Our target is a DUF6233 domain-containing protein from Streptomyces, and the sequence we work with may be just one domain of it. The site we will look at combines a helix, some hydrophobic strand residues and several loops rich in polar and charged side chains.

Here is the target: MKTHFVVQQKRTPRSPEPAFIHLSDCTMIEGTPHPIRPDEARAALADPNIEPCRFCRPDTGLGILE

And here is the nanobody we start from: QVQLVESGGGLVQAGDSLRVSCAGSGFFFRLYSLGWFRQAPGKEREFVASIRYEGGIEYADSVRGRFTISRDNAESMMYLQMNSLKPEDTAVYYCAATFDWEANLDDEEEYDYWGQGTQVTVSS

Structure prediction before any mutation:
């Protein structure tokens, strides 16, 4: 079974926060998430504006350290 | 490192067509909104066209109906197909990108990343 990932940009009026990658069932998702494939998620974590969620730890689920 | 690199500029005759390209690297291209701007000698840089991350497209009035913007997210490429070129289209053409999903894409100050430009010259 593949882990499902989403990317989400937290909105503020002129200064959006970094986007976050979550597992699709993460309870910490804010705003409108967009689905993202695992290979895209790995590439997206190199983006300066995208960070992994610290709660659901999608970086572990992507096998980055394994 | 975020990079945008334009290519495809050149010298053409009035009435000709030309396609310029913008290659993105170092960022997750699919989630960025993109724009084309141009600057003629002695003039301020001006908006040409934009394509939002979700696909919304806008054109400057001076190019509407002649130019077509598109993007290929799989190849991290943006394109500008320029048809019916006129001498007044002569300029350096720049691609730009922003991660701000709420940005006003006709405003150059909204864009965070810029390419080096590619020269398009249209002779009469």
């Amino acid at each position: 079974m593949k882990t499902h990932f989403v990317v989400q940009q937290k909105r503020t009026p002129r200064s959006p926060e970094p986007a976050f990658i979550h597992l699709s069932d993460c309870t910490m998702i804010e705003g409108t998430p967009h689905p993202i494939r695992p290979d895209e998620a790995r590439a997206a974590l190199a983006d300066p504006n995208i960070e992994p969620c610290r709660f659901c730890r999608p970086d572990t689920g992507l096998g980055i350290l394994e | 490192q975020v990079q945008l690199v334009e290519s495809g500029g050149g010298l053409v005759q009035a009435g000709d067509s030309l396609r310029v390209s913008c290659a993105g690297s170092g960022f997750f291209f699919r989630l960025y909104s993109l724009g084309w701007f141009r600057q003629a000698p002695g003039k301020e840089r001006e908006f040409v066209a934009s394509i939002r991350y979700e696909g919304g497209i806008e054109y400057a009035d001076s190019v509407r109906g002649r130019f077509t913007i598109s993007r290929d997210n799989a190849e991290s490429m943006m394109y500008l197909q320029m048809n019916s070129l006129k001498p007044e289209d002569t300029a350096v053409y720049y691609c730009a990108a922003t991660f701000d999903w709420e940005a006003n894409l006709d405003d150059e100050e909204e864009y965070d990343y810029w390419g080096q430009g590619t020269q398009v010259t249209v002779s009469s």

Every structure and effect we discuss is computed, and none comes from a binding measurement. Residues are numbered sequentially along each chain, without an antibody numbering scheme.

On the target, the helix presents E40, A43 and A44, and the strands contribute V7, A19 and I50. One loop stretch runs from Q9 to R14, another from D47 to N49, and H34 and I36 also lie in loops. The starting nanobody has no reliably predicted position on the target. It is our running best until a candidate improves on it.

## Candidate 1: E102->D

We begin in the binder's CDR3 with E102->D, which is predicted to be neutral. The mutation keeps the negative charge and shortens the side chain by one carbon. Neither version settles convincingly on the target, so we have no contacts to compare, and we keep the starting design.

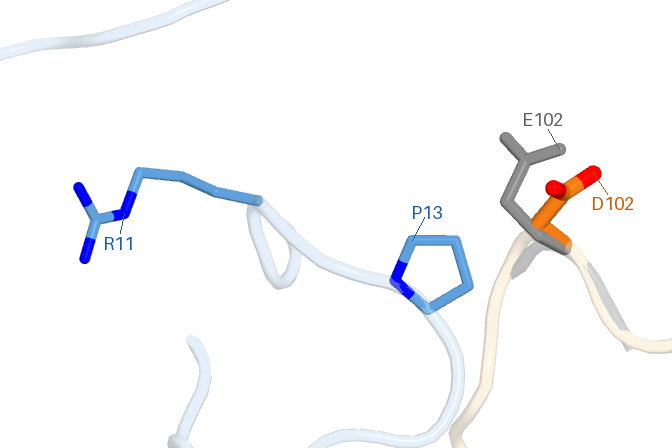
E102->D is shown near target R11 and P13, with the old side chain in gray, the new one in orange and target residues in blue. Each close-up shows one of several predicted models, with close polar atoms joined by dashes; a bond that most other predictions lack is treated as absent in the text.

## Candidate 2: G26->S/E102->D

Adding a CDR1 mutation gives G26->S/E102->D, and this pair is predicted to be deleterious. Since the aspartate alone is neutral, suspicion falls on replacing the flexible glycine, or on the combination. The placement is too uncertain to tell us more.

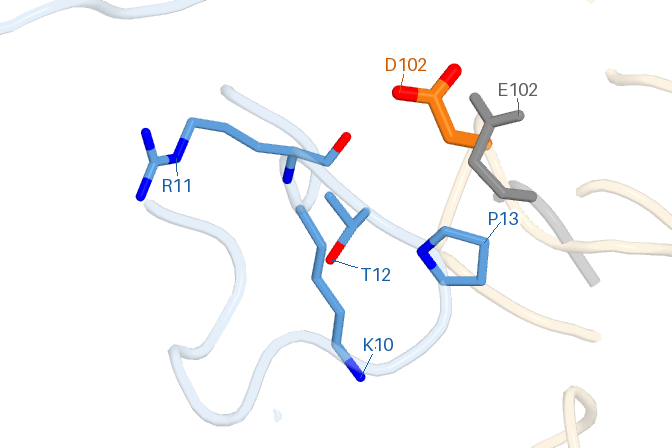
Here is E102->D with target K10, R11, T12 and P13.

## Candidate 3: F99->Y/Y113->E

With F99->Y/Y113->E, both in CDR3, the nanobody is predicted to bind more weakly. One ring gains a hydroxyl, while another gives way to an acid. There are no dependable contacts to explain the decline, and we keep neither mutation.

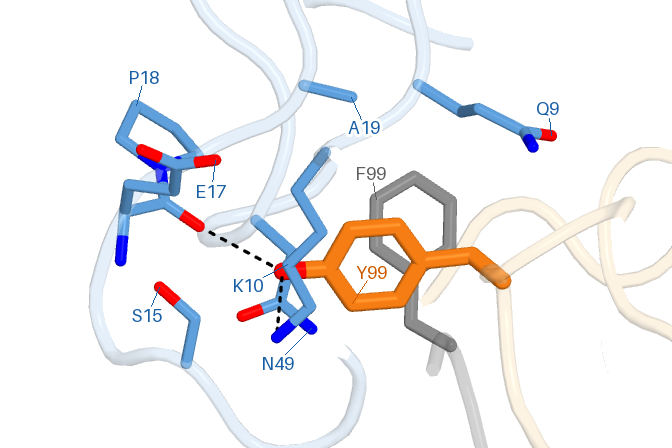
F99->Y appears among target residues including Q9, K10, A19 and N49.

## Candidate 4: D100->L

Next is D100->L in CDR3, predicted to be neutral. The aspartate has no trustworthy contacts, whereas the leucine rests against target P13. A hydrophobic side chain is a reasonable partner for a proline ring, but this contact does not displace the running best.

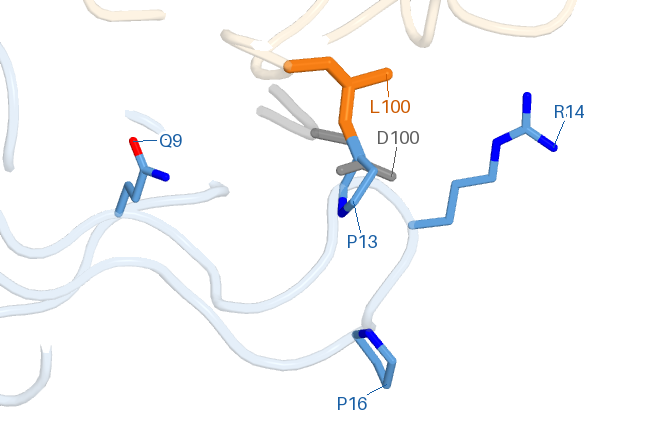
D100->L is drawn with target Q9, P13, R14 and P16.

## Candidate 5: L31->V/Y32->F

In CDR1, L31->V/Y32->F is predicted to be deleterious. It shortens an aliphatic side chain and strips the hydroxyl from its aromatic neighbor. The binder's position remains unresolved, so we set the pair aside without a structural explanation.

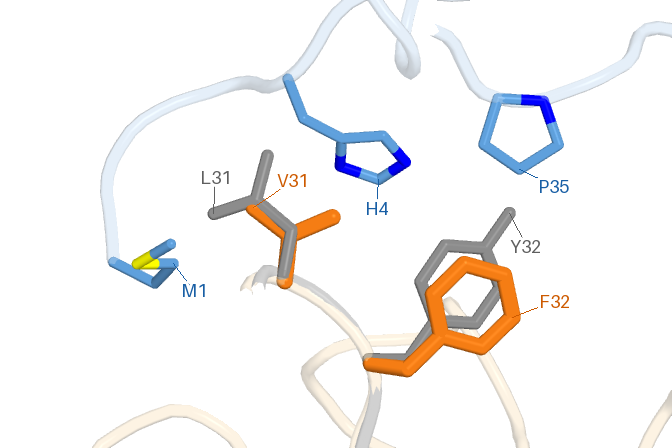
L31->V/Y32->F is shown with target M1, H4 and P35, the old binder overlaid on the new pose.

## Candidate 6: Y32->R/Y113->L

The prediction for Y32->R/Y113->L is essentially no change. A CDR1 tyrosine becomes positively charged and a CDR3 tyrosine becomes aliphatic, yet neither finds a partner we can trust. The starting design stays.

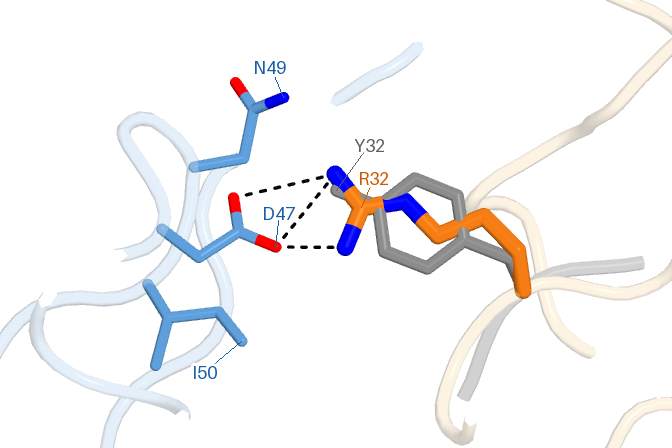
Y32->R is seen with target D47, N49 and I50.

## Candidate 7: F28->Y/F99->Y

Now take F28->Y/F99->Y, which is predicted to bind more weakly. Each mutation adds a hydroxyl, in CDR1 and CDR3 respectively, and again no clear binding mode emerges. Both candidates carrying Y99 have fared worse, although neither tests it alone. We drop this pair.

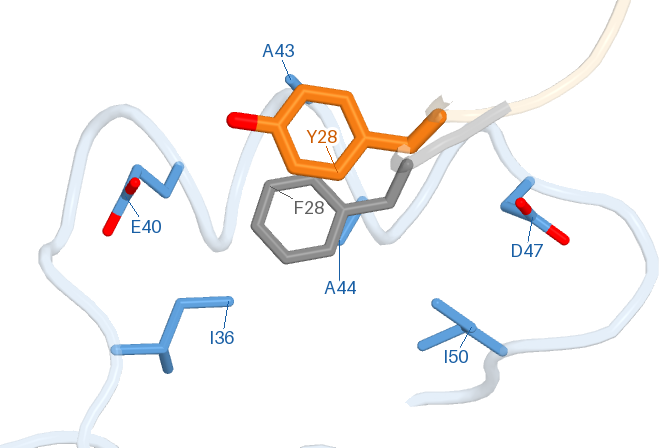
F28->Y appears with target residues including E40, A43, A44 and D47.

## Candidate 8: F99->L/D100->F

Back in CDR3, F99->L/D100->F is predicted to be strongly beneficial, and it becomes the running best. Where the placement was uncertain, we now have a defined interface. Binder L99 forms a backbone-to-backbone hydrogen bond with target K10 and nestles against K10 and N49. Next door, binder F100 lies along target R11, T12 and P13.

Plausibly, the leucine fits where the backbones meet, while the phenyl ring offers the target loop a broad nonpolar face that aspartate lacks. The mutations arrive together, however, so the credit belongs to the pair.

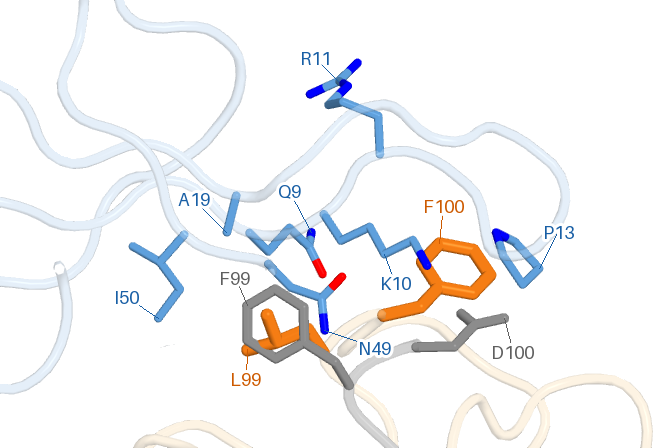
F99->L/D100->F is shown among target residues including K10, R11, P13 and N49.

## Candidate 9: E102->D

We revisit E102->D in this new CDR3, and now it is predicted to be beneficial. Both acids hydrogen-bond to target Q9 through backbone and side chain, though the shorter aspartate gives up some packing there. Elsewhere, binder E54 gains a hydrogen bond and close contact with target H34, and binder Y113 settles against target N49.

The shorter reach may let the nanobody seat itself better. Notice that the same mutation is neutral in the starting design, presumably because there is no settled interface to refine. We carry D102 forward.

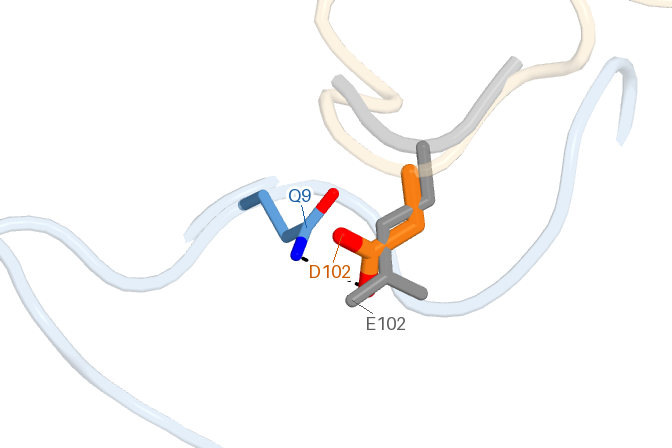
E102->D is drawn beside target Q9.

## Candidate 10: L99->I/D112->I

Placing isoleucines in CDR3, L99->I/D112->I, gives a candidate predicted to bind far more weakly. In the running best, L99 touches target K10, N49 and I50. Isoleucine retains only I50 and loses the backbone hydrogen bond to K10. Binder D112 has a salt bridge to target K10 and a hydrogen bond to the backbone of R14, whereas I112 merely grazes N49.

The damage spreads, as binder E54 lets go of target H34 and binder F100 of target R11. Both mutated positions lose their hold on K10, a likely cause, though we cannot divide the blame. We keep L99 and D112.

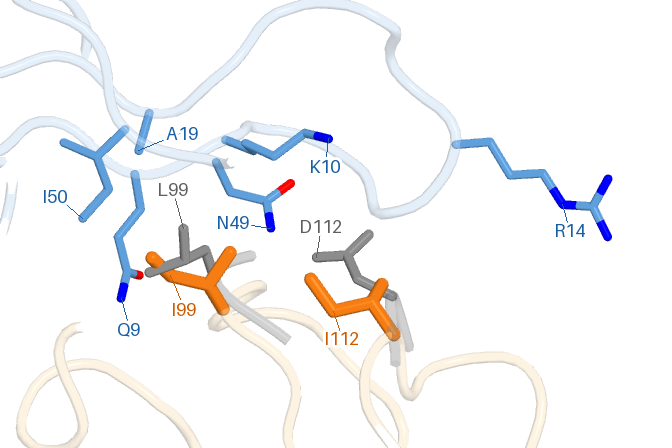
L99->I/D112->I appears with target Q9, K10, R14, A19, N49 and I50.

## Candidate 11: N104->D/L105->G

Another CDR3 pair, N104->D/L105->G, is predicted to be beneficial. Neither position touches the target consistently, before or after, so contacts do not explain the gain. An added charge and a flexible glycine might change the loop's preferred shape, but that is conjecture. Both join the running best.

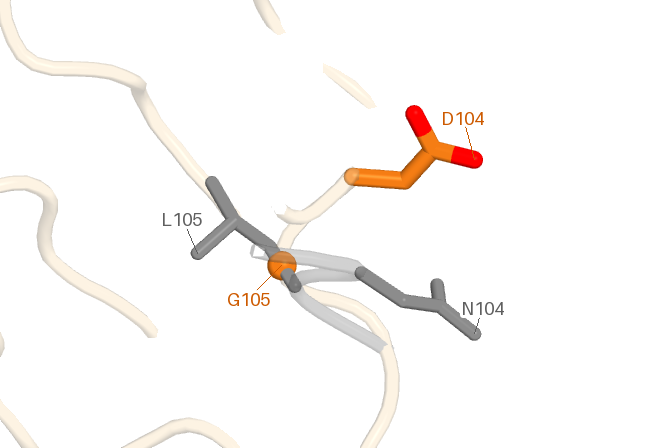
N104->D/L105->G is shown with the old binder overlaid on the new pose and no target residue near enough to draw.

## Candidate 12: F28->Y/Y113->Q

With F28->Y/Y113->Q, the nanobody is predicted to bind more tightly. In CDR1, F28 already lies against target E40, A43 and A44 on the helix, and its backbone hydrogen-bonds to D47. Tyrosine preserves these interactions and adds a hydrogen bond to E40, although its packing against D47 goes. In CDR3, Y113 touches and hydrogen-bonds to target N49, which glutamine only brushes.

Meanwhile, binder V2 meets target P48 and binder L99 reaches target A19, while binder D112 loses its bond to the target's R14 backbone. A hydroxyl paired with the helix's acid is an attractive explanation, but the smaller residue at 113 may also help the interface shift. We take both forward.

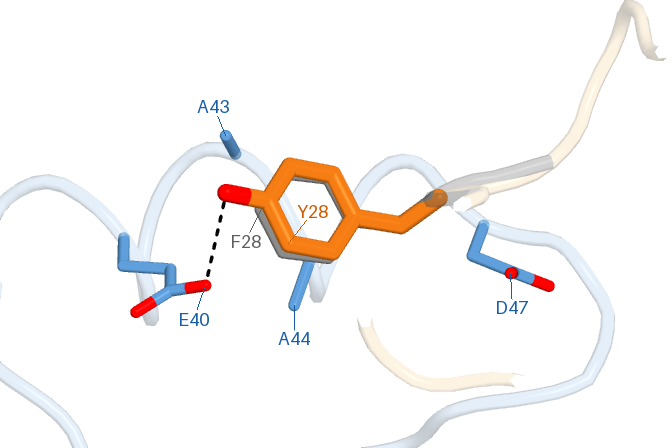
F28->Y is seen with target E40, A43, A44 and D47.

## Candidate 13: G26->L/L99->V

The pair G26->L/L99->V, spanning CDR1 and CDR3, is predicted to be severely deleterious. Beforehand, G26 just skims target P48, while L99 bonds to the K10 backbone and fits among K10, A19, N49 and I50. Afterward, the binder can no longer be placed reliably. Valine, shorter and branched near the backbone, may fit poorly, though bulk at 26 could also contribute. The running best stands.

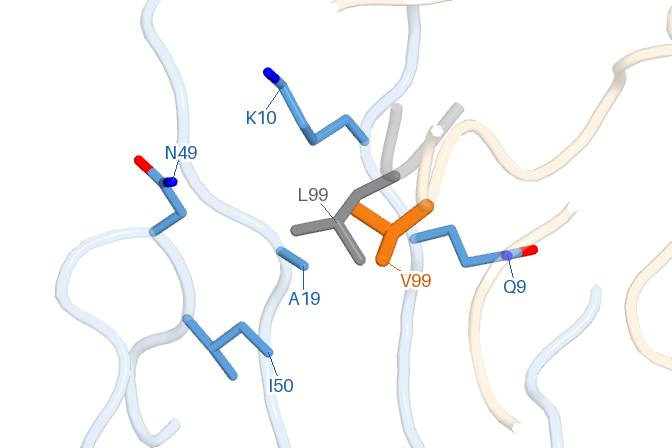
L99->V is drawn with target Q9, K10, A19, N49 and I50.

## Candidate 14: L99->A

The single CDR3 mutation L99->A leaves the nanobody predicted to bind much more weakly. Leucine's contacts with target K10, A19, N49 and I50 give way to an unresolved interface, and this time we can assign the effect to position 99. Alanine has the same backbone groups, so we infer that leucine's side-chain packing is what holds them in place against K10. We retain leucine.

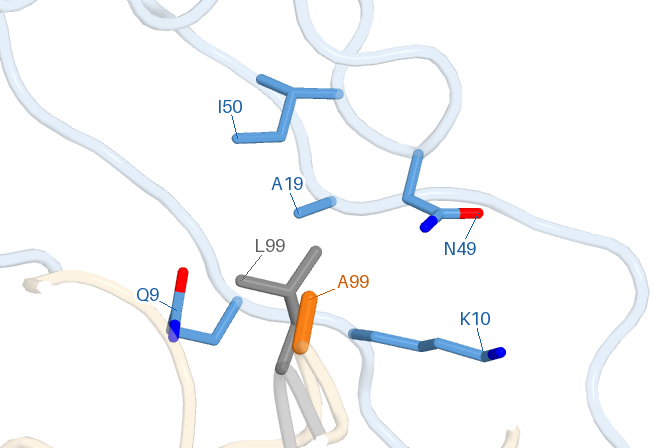
Here is L99->A with target Q9, K10, A19, N49 and I50.

## Candidate 15: L31->I

In CDR1, L31->I is predicted to be strongly deleterious. Leucine leans on target V7. Isoleucine contacts I50 instead and gains a backbone hydrogen bond to Q9, while binder R30 loses its packing against target E40.

Those exchanges do not obviously account for so large a drop. Moving the branch point toward the backbone may shift CDR1 unfavorably, despite the new hydrogen bond. L31 stays.

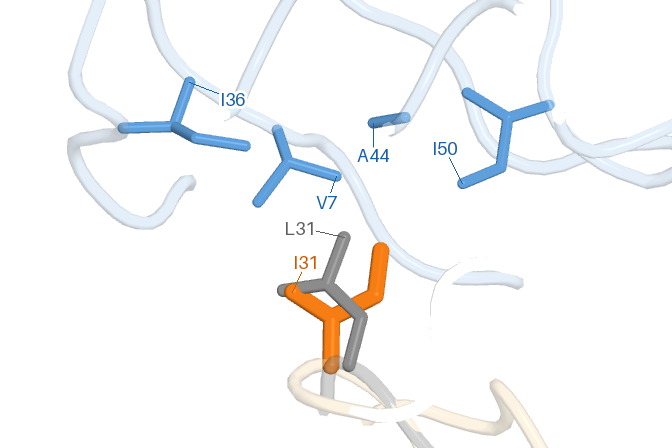
L31->I appears with target V7, I36, A44 and I50.

## Candidate 16: R30->K/F100->Q

For R30->K/F100->Q, the prediction is far weaker binding. In CDR1, lysine preserves arginine's salt bridge to target E40 but not its packing, and binder Y28 loses both its hydrogen bond and its packing with E40. In CDR3, glutamine hydrogen-bonds to the target's R11 backbone and still touches P13, but gives up the ring's packing along R11 and T12.

Polar interactions seem to compensate poorly for the lost surface contact, although we cannot separate the mutations. We adopt neither.

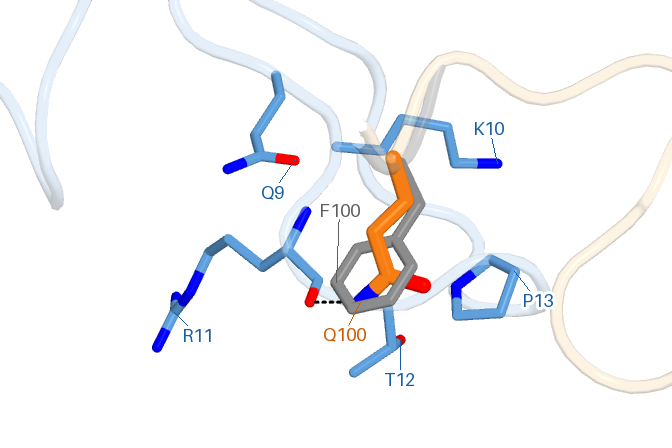
F100->Q is shown with target Q9, K10, R11, T12 and P13.

## What the predictions favor

The best design overall is candidate 12, carrying F28->Y/F99->L/D100->F/E102->D/N104->D/L105->G/Y113->Q. It has a confidently modelled interface and is predicted to bind far more tightly than the starting nanobody.

Its sequence is: QVQLVESGGGLVQAGDSLRVSCAGSGFYFRLYSLGWFRQAPGKEREFVASIRYEGGIEYADSVRGRFTISRDNAESMMYLQMNSLKPEDTAVYYCAATLFWDADGDDEEEYDQWGQGTQVTVSS

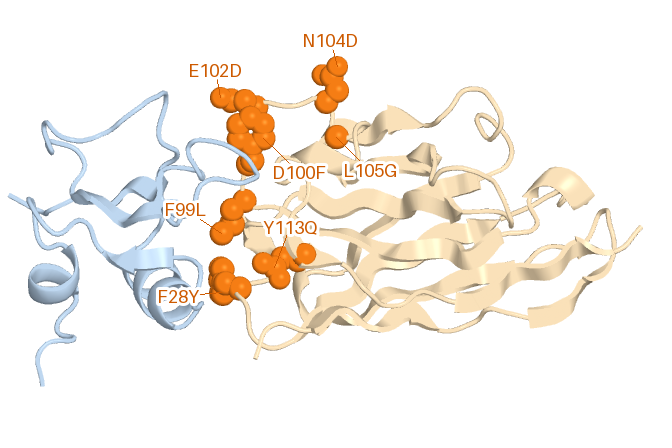
The whole final complex shows the target in pale blue and the binder in pale orange, with side chains that differ from the start as orange spheres.

So what does this target want? The predictions favor a CDR3 that follows the target loop from Q9 to P13. That means leucine at binder position 99, packed among K10, A19, N49 and I50 with its backbone bonded to K10, and an aromatic ring at 100 along R11 to P13. A short acid at 102 suits target Q9, and an acid at 112 complements target K10. Binder W101, never varied here, touches target V7, Q9 and H34.

In CDR1, the favored design uses Y28 against the target helix, R30 paired with target E40 and L31 on target V7, while binder Y32 hydrogen-bonds to D47 and N49. From CDR2, Y53 and E54 meet target H34. Binder D104 and G105 are favored as a pair without steady contact, and Q113 is supported only together with Y28.

The predictions argue most directly against alanine at 99 and isoleucine at 31. With less certainty, because the mutations come in pairs, they also discourage valine or isoleucine at 99, bulk at 26, removing the acid at 112, and replacing R30 and F100 with lysine and glutamine. On this surface they favor side chains of closely fitting shape, with hydrogen bonds and salt bridges that leave that fit intact.